The site on this LytTr DNA-binding region from Gemmatirosa kalamazoonensis posed a mixed chemical problem. Nonpolar side chains on its helices and strands lay among arginines and acidic residues, so a binder had to cover greasy surface while accommodating charges of both signs. The starting binder was a nanobody of 121 residues.

Target sequence: MYDPGTHFVMLHVEEIDWIEAAASYVRVHARDRVFVLRGTMSALEQRLDLRQFARIHRSTIVNVDRVREIRPERHGDYDIVLADGRTLRLGRAYRETLLGR

Starting nanobody: QVQLVESGGGSVQAGGSLRLSCAASGVISDIYLGGWFRQAPGKQREFVAAIRRRGGTTYYADSVKGRFTITRDNAKNTMYLQMDSLKPEDTAVYYCNALVRLSPGRFRIYWGQGTQVTVSS

This is the structural model for those sequences.
């Protein structure tokens, strides 16, 4: 089946900026491209290099090497700013992973 | 346990220079992102500069670009902020932060205590 946005692509891990959940699929953001893959965030997290990727929200995994700023917000919240300026929210349930305790 | 300690703050006349240091102590494998923020009295804390582990890529707020330089020394787990051509509006408490990897899969964000920089006209 051919679709303009669907084709077989070799994707290097270093090209990935961040990944988000989309129901039963995940959207892999690599530079200006978005790839839709069947799977769960939990399954994908188990296959990713933990030295380079971190789960920051129930629906978000980030490439730590693409982060440019860890921005404190009100009430102890944080935003994660990527090299291209995209701002992602650090989920409250994931703050212990990044803030300790 | 990991601590970030800033040093190098002080008073200087406008046009002068200061070099801030942010040293990380404790058990750490790598610093993935180091950064500086500042807060002047009555104002919100604002971003100043950051340096990434990979490639040493640096980022600067527009207000300091061309005057401030962030660097890091991985062997000493220390990052530096060279501040040149200082202006009275650079007066603030400067805070460093870091995204640190403690072990595979364990990242932490740490903040320093702050160091005062005062620039007199």
């Amino acid at each position: 089946m051919y679709d303009p946005g669907t084709h077989f692509v070799m994707l290097h891990v270093e090209e990935i900026d961040w990944i988000e959940a989309a129901a039963s699929y995940v959207r892999v953001h690599a530079r200006d491209r978005v790839f839709v893959l069947r799977g769960t965030m939990s399954a994908l997290e188990q296959r990713l290099d933990l030295r380079q990727f971190a789960r920051i929200h129930r629906s978000t995994i980030v490439n730590v090497d693409r982060v440019r700023e860890i921005r404190p917000e009100r009430h102890g919240d944080y935003d994660i700013v990527l090299a291209d300026g995209r701002t992602l929210r650090l989920g409250r349930a994931y703050r212990e992973t990044l803030l300790g305790r | 346990q990991v601590q970030l300690v800033e040093s190098g703050g002080g008073s200087v006349q406008a046009g002068g220079s200061l070099r801030l240091s942010c040293a990380a102590s404790g058990v750490i494998s790598d610093i993935y992102l180091g950064g500086w923020f500042r807060q002047a009295p009555g104002k919100q804390r604002e971003f100043v500069a950051a340096i990434r582990r990979r490639g040493g890529t640096t980022y600067y707020a527009d207000s300091v670009k061309g005057r401030f330089t962030i660097t890091r020394d991985n062997a000493k787990n220390t990052m530096y902020l060279q501040m040149d051509s200082l202006k009275p509006e650079d007066t603030a408490v400067y805070y460093c932060n870091a995204l640190v990897r403690l072990s595979p899969g364990r990242f932490r964000i740490y903040w320093g205590q702050g160091t005062q920089v005062t620039v007199s006209s």

All structures and binding effects were model predictions, and experiments might show otherwise. Residues were numbered sequentially along each chain rather than by an antibody convention. A script chose the mutations, all in the binder, and each mutant was built on and compared with the current lead, the best design up to that point.

In the starting model, binder Y32 and L33 in CDR1 lay against target R51, V64, D65 and the stretch from V67 to I70. CDR2 faced target D65 through R68, CDR3 reached from target L50 across I70 to G100, and framework aromatics met target E69, P72 and Y78.

Relative to the starting design, the combination of L33W, R54Y, L99Q and R108V was predicted to weaken the association greatly. Binder L33 had rested on target V67 through I70, binder L99 on target V64 and I70, and binder R108 on target L99 and G100, while binder R54 only grazed target E14 and D65. The mutant had no reliable placement. A bulky indole or a polar amide may have suited the leucine sites poorly, but no single mutation could be blamed.

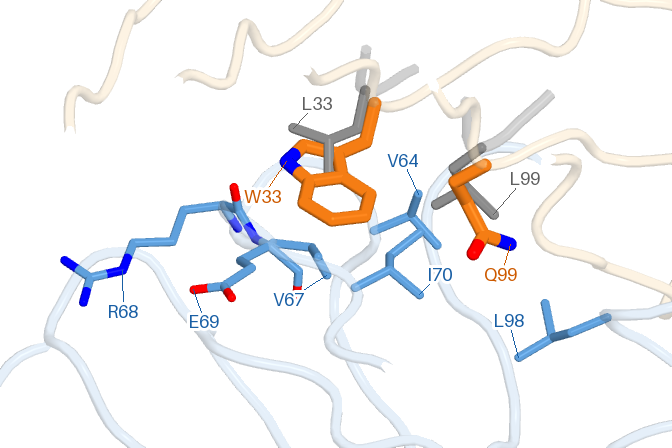
L33W and L99Q laid onto the earlier pose near target V64 and V67 through I70, with old side chains gray, new ones orange and target residues blue. Dashes in these pictures mark polar contacts in a single prediction; a bond that most other predictions lack is treated as absent in the text.

For L99P, the computed result was a large loss of binding relative to the current lead, with no dependable pose. This CDR3 leucine had spanned target V64 and I70. Proline has a shorter nonpolar reach and lacks a backbone NH, so it may have both uncovered that surface and distorted the loop.

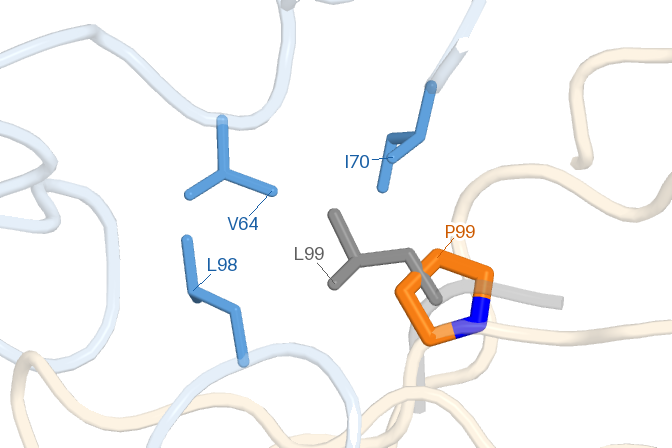
L99P beside target V64, I70 and L98.

According to the structural model, Y59L decreased binding sharply. The CDR2 tyrosine had lain against target R68 and A83, and the leucine mutant could not be positioned with confidence. A flat aromatic ring can stack along an arginine side chain, which a branched aliphatic group probably did less well.

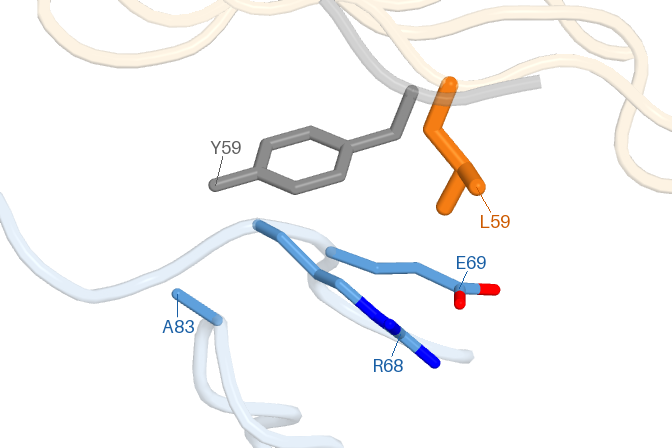
Y59L near target R68, E69 and A83.

If tested, R52V was expected to come out ahead of the current lead. Binder R52 in CDR2 had contacted target V67 and hydrogen-bonded to the backbone of target D65, but it also placed a positive charge near target R66. Valine only brushed target V67 and R68, while binder F107 and R108 gained contacts with target L50 and L98, respectively. Relief of charge repulsion plausibly outweighed the lost hydrogen bond, and R52V was carried forward.

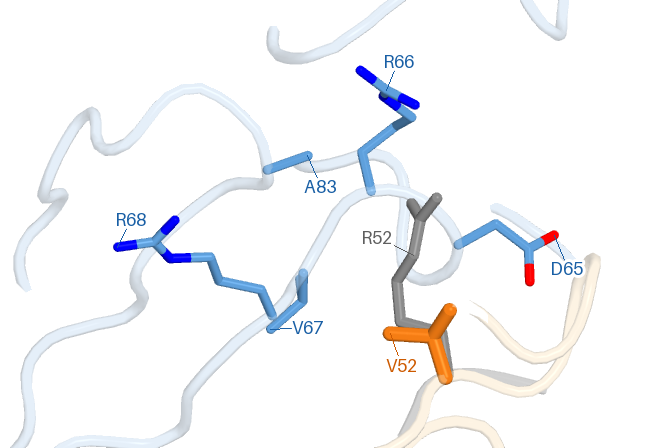
R52V facing target D65, R66, V67 and R68.

With I109L, predicted binding went down. In CDR3, isoleucine had contacted target I70, L98 and L99 and made a backbone hydrogen bond with L98. Leucine kept that bond but no longer packed against L98. Binder L33 also lost target I70, and binder F107 lost target L50 and R51, suggesting that the shifted branch point unsettled neighbouring contacts in this version of the loop.

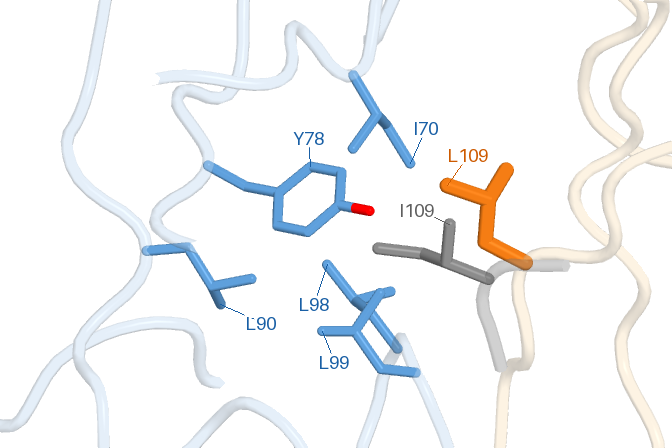
I109L among target I70, Y78, L98 and L99.

Once L33I, Y59R, G105S and F107G were introduced, the nanobody became a far weaker binder in the model, with no credible pose. Binder L33 had covered target V67 through I70, G105 had made a backbone hydrogen bond with target L50, and F107 had touched target L50, R51, A54 and V64. Removing that phenyl ring and placing an arginine opposite target R68 were both plausible causes, though neither was isolated.

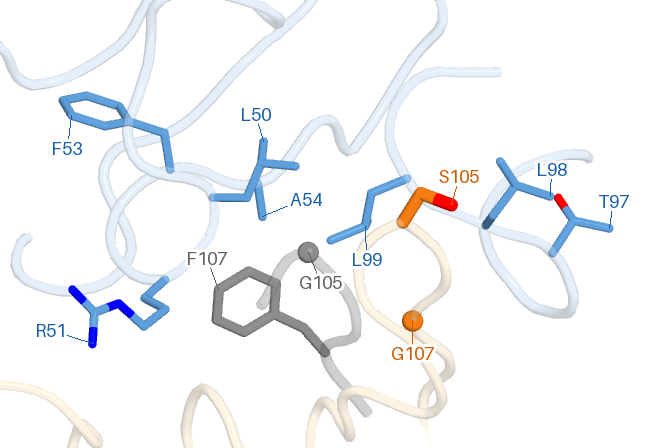
F107G and G105S near target L50, R51 and A54.

Relative to the current lead, R54E greatly weakened the predicted association. In that lead, binder R54 in CDR2 lay against target D65 and formed a salt bridge with it. Glutamate would have turned this attraction into repulsion, a likely reason why no trustworthy complex emerged.

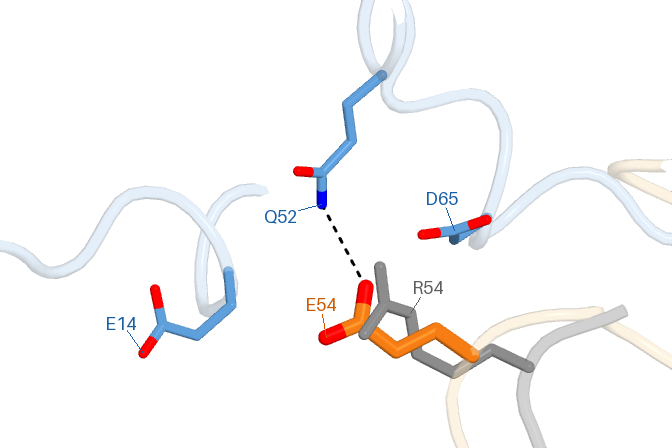
R54E near target E14, Q52 and D65.

Binding of the R53N mutant was computed to fall far below that of the current lead, and its placement was uncertain. Binder R53 had also formed a salt bridge with target D65. Asparagine is shorter and neutral, so the result suggested that this part of CDR2 benefited from positive charge near the aspartate.

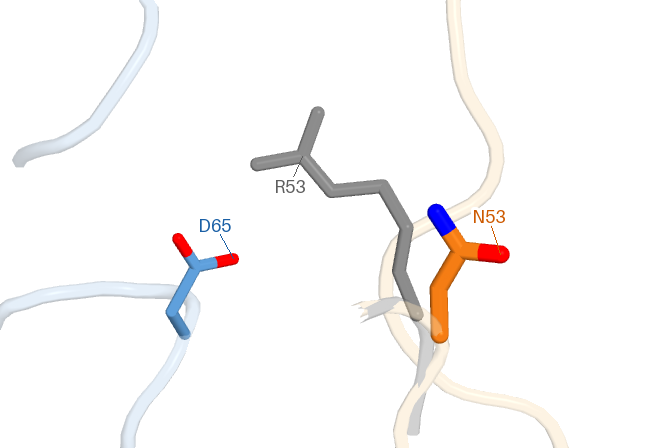
R53N opposite target D65.

In the structural model, V52A decreased binding. Alanine gave up even the light touch of valine on target V67 and R68, and binder F107 lost target L50. Together with the arginine result, this suggested that binder position 52 suited an uncharged side chain with enough bulk to reach the target or support the loop.

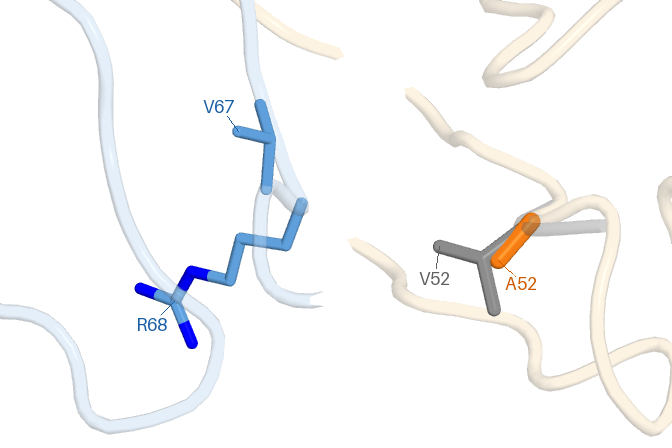
V52A beside target V67 and R68.

R101G was expected to rank ahead of the current lead. Binder R101 in CDR3 had pressed against target R51, whereas glycine made no persistent contact, and binder F107 lost target L50. The contact losses did not explain the gain, but separating two positive side chains may have. R101G joined R52V in the lead.

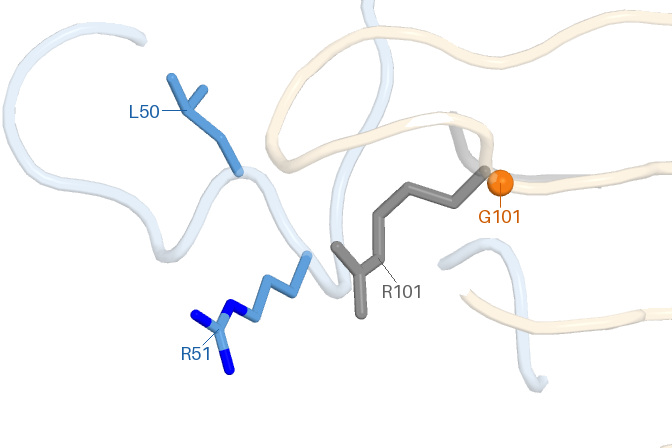
R101G near target L50 and R51.

With I109H, predicted binding stayed about the same. Histidine retained target I70 but lost the packing on target L98 and L99 and the backbone hydrogen bond. Binder L33 lost target I70, and binder R108 lost target T97 and L98. The contacts did not account for this tolerance, and isoleucine was retained.

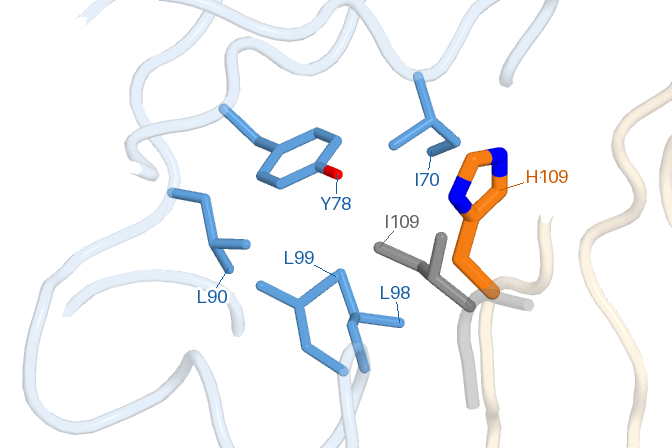
I109H among target I70, Y78, L98 and L99.

After Y32D, R54T, F107Y and R108Y were introduced, the nanobody was modelled as a much weaker binder without a settled pose. Binder Y32 and R108 had hydrogen-bonded to the backbones of target R51 and T97, respectively, and binder F107 had covered target R51, A54 and V64. R54T removed a salt bridge partner of target D65, while Y32D added an acid in the same region. That loss of positive charge may have mattered, but the effects could not be separated.

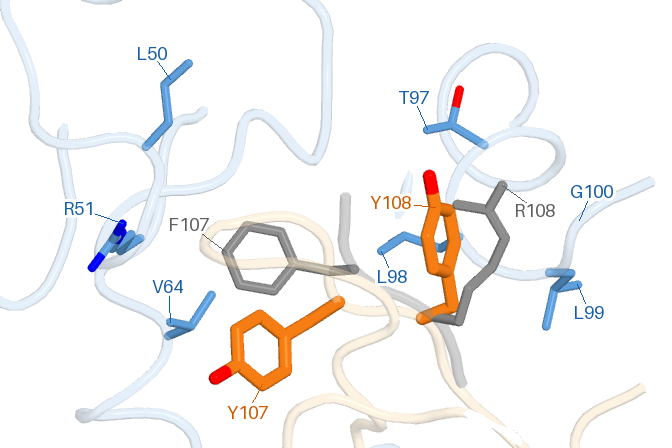
F107Y and R108Y laid onto the earlier pose near target R51, V64 and T97 through G100.

Compared with the current lead, I109V did not appreciably alter the predicted association. The smaller valine kept target I70 and the backbone hydrogen bond with target L98, but ceased to pack against target L98 and L99. Binder R108 also lost target L98. As with histidine, contact with I70 may have been enough to hold the level, and the lead was unchanged.

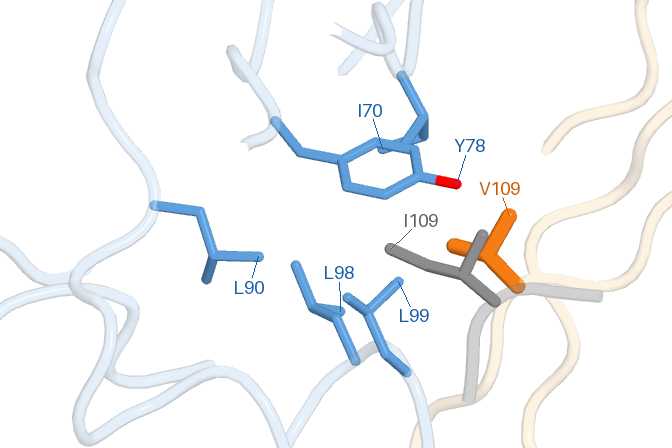
I109V among target I70, Y78, L98 and L99.

Y59L was examined again, now alongside R52V and R101G, and the computed result was a large loss. Tyrosine had still rested on target R68, and leucine again left no convincing pose. The apparent preference for tyrosine had therefore survived the changes elsewhere.

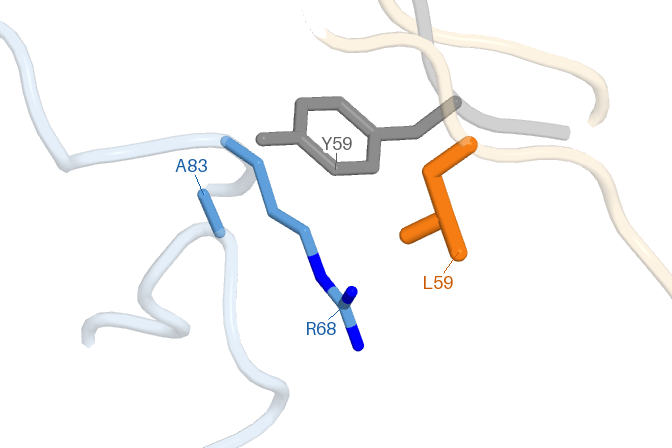
Y59L near target R68 and A83.

According to the model, I109L increased binding when repeated on the lead containing R101G. Leucine contacted target I70 and L99, and its backbone hydrogen bond moved from target L98 to L99. Binder F107 left target R51, gaining packing on target L98 and a backbone hydrogen bond with target T97, while binder P104 gained target L50. Binder R54 and L99 lost their packing on target D65 and V64, respectively. Glycine at binder position 101 may have let CDR3 settle around a leucine that it had previously accommodated poorly. I109L was kept.

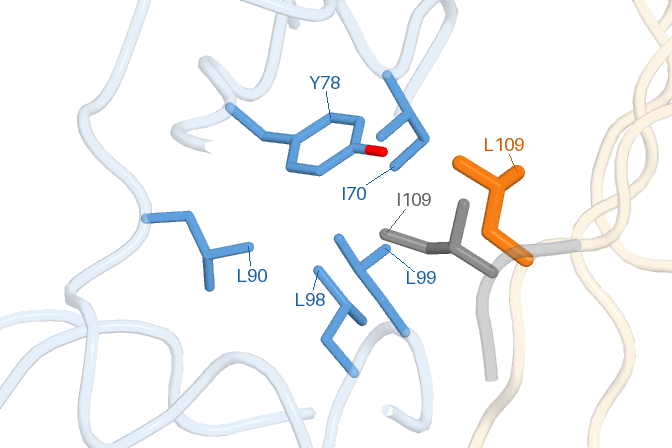
I109L beside target I70, Y78, L98 and L99.

The mutant combining Y32R, G101Y, L102I and P104D was expected to come out ahead of the current lead. Like the tyrosine it replaced, binder R32 contacted target V64 and hydrogen-bonded to the backbone of target R51. Binder Y101 now lay against R51, offering a neutral ring where the starting design had placed a like charge. Position 102 remained out of contact, and D104 gave up the proline's contacts with target L50 and R51.

Elsewhere, binder L109 regained packing and backbone bonding with target L98, and binder R54 again packed against target D65. The salt bridge of binder R53 was lost, as were the backbone bonds of binder G105 and F107, so none was indispensable in this setting. All four mutations were carried forward, with no individual credit assignable.

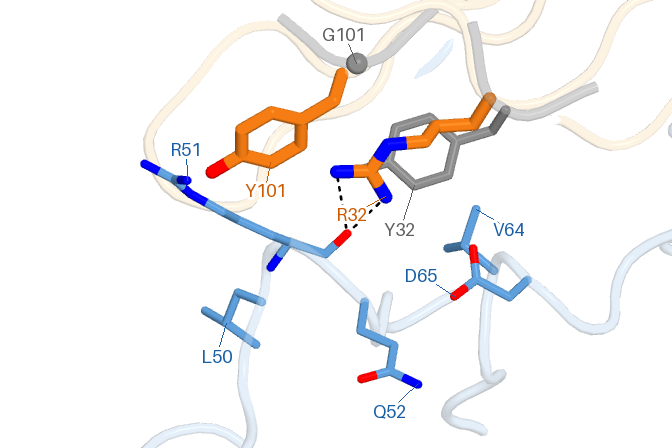
Y32R and G101Y near target R51, V64 and D65.

With Y59M, predicted binding dropped steeply. Methionine still reached target R68 and A83, but binder L33 lost target E69, binder F37 lost target P72, and binder R54 lost its salt bridge with target D65. Touching the same residues was evidently insufficient, and the rigid tyrosine ring may have helped to seat the surrounding interface.

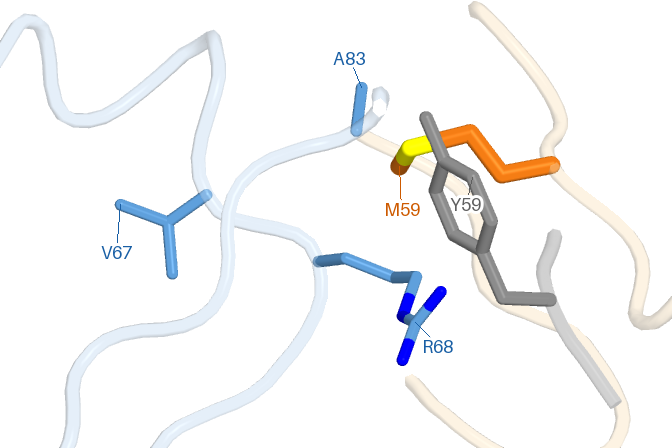
Y59M near target V67, R68 and A83.

Once L109S was introduced, the nanobody became a weaker binder in the model. Leucine had covered target I70, Y78 and L98, whereas serine only packed against and backbone-bonded to target L99. Binder R32 lost target V64, and binder L33 lost target E69 and I70. New polar contacts, including salt bridges from binder R32 to target D65 and from binder R106 to target E96, apparently did not compensate. Serine was the only residue tried here that failed to reach I70.

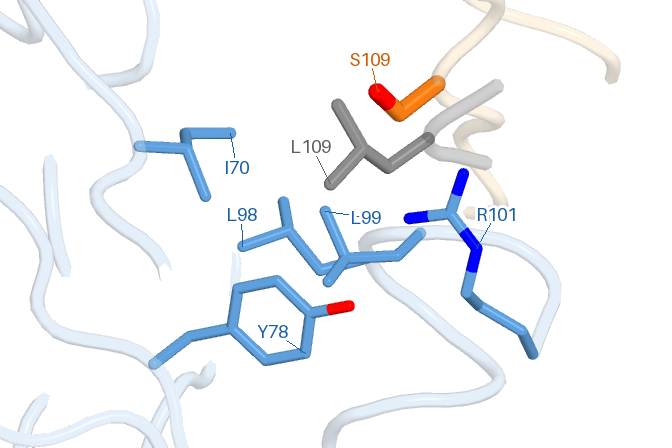
L109S near target I70, Y78, L98 and L99.

Relative to the current lead, the combination of R32P, Y59F, N97R and F107G greatly weakened the predicted association and left no reliable pose. Binder R32 had bonded to the backbone of target R51, Y59 had lain on target R68 and A83, F107 had covered target A54 and V64, and N97 had only skimmed target I70. With so much altered, the value of the tyrosine hydroxyl remained unresolved.

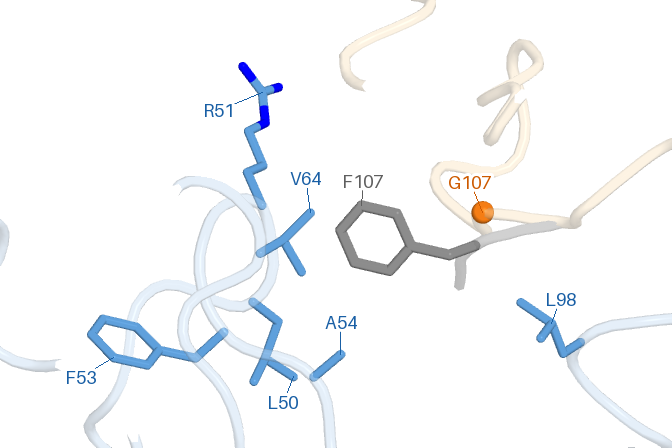
F107G laid onto the earlier pose near target R51, A54 and V64.

The best design overall differed from the start by Y32R, R52V, R101Y, L102I, P104D and I109L. It was predicted to bind far better, with a confidently modelled interface.

Best design: QVQLVESGGGSVQAGGSLRLSCAASGVISDIRLGGWFRQAPGKQREFVAAIVRRGGTTYYADSVKGRFTITRDNAKNTMYLQMDSLKPEDTAVYYCNALVYISDGRFRLYWGQGTQVTVSS

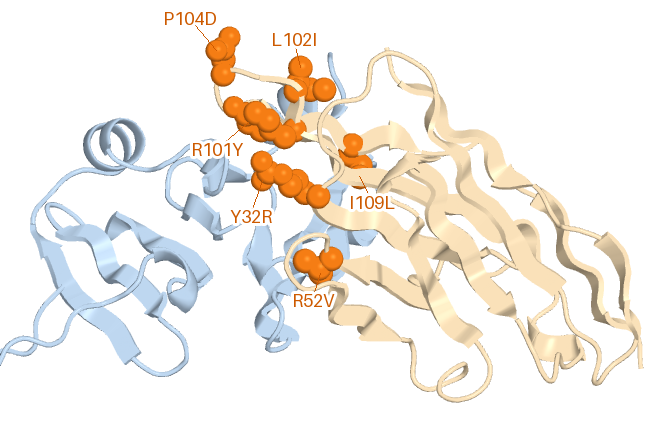
The final complex, with the target pale blue, the binder pale orange and the side chains that differ from the start shown as orange spheres.

The predictions favored nonpolar cover around target I70, supplied by binder L33, L99 and L109. Position 109 accepted several side chains that reached I70, with leucine preferred only after R101 had been replaced. Binder F107 covered target A54 and V64, although it was changed only in combinations. Framework F37, F47 and W111, never varied, completed the interface at target E69, P72 and Y78.

Among the charged residues, the models favored tyrosine at binder position 59 against target R68, and arginines at 53 and 54 near target D65, with R54 holding the salt bridge in the best design. Binder position 32 reached the backbone of target R51 with either tyrosine or arginine. Uncharged residues were preferred where the binder faced target arginines: valine at 52 near R66, and glycine or tyrosine at 101 near R51. The predictions argued against arginine at those two positions, an acid at 54, leucine or methionine at 59, proline at 99, and trimming 52 to alanine or 109 to serine.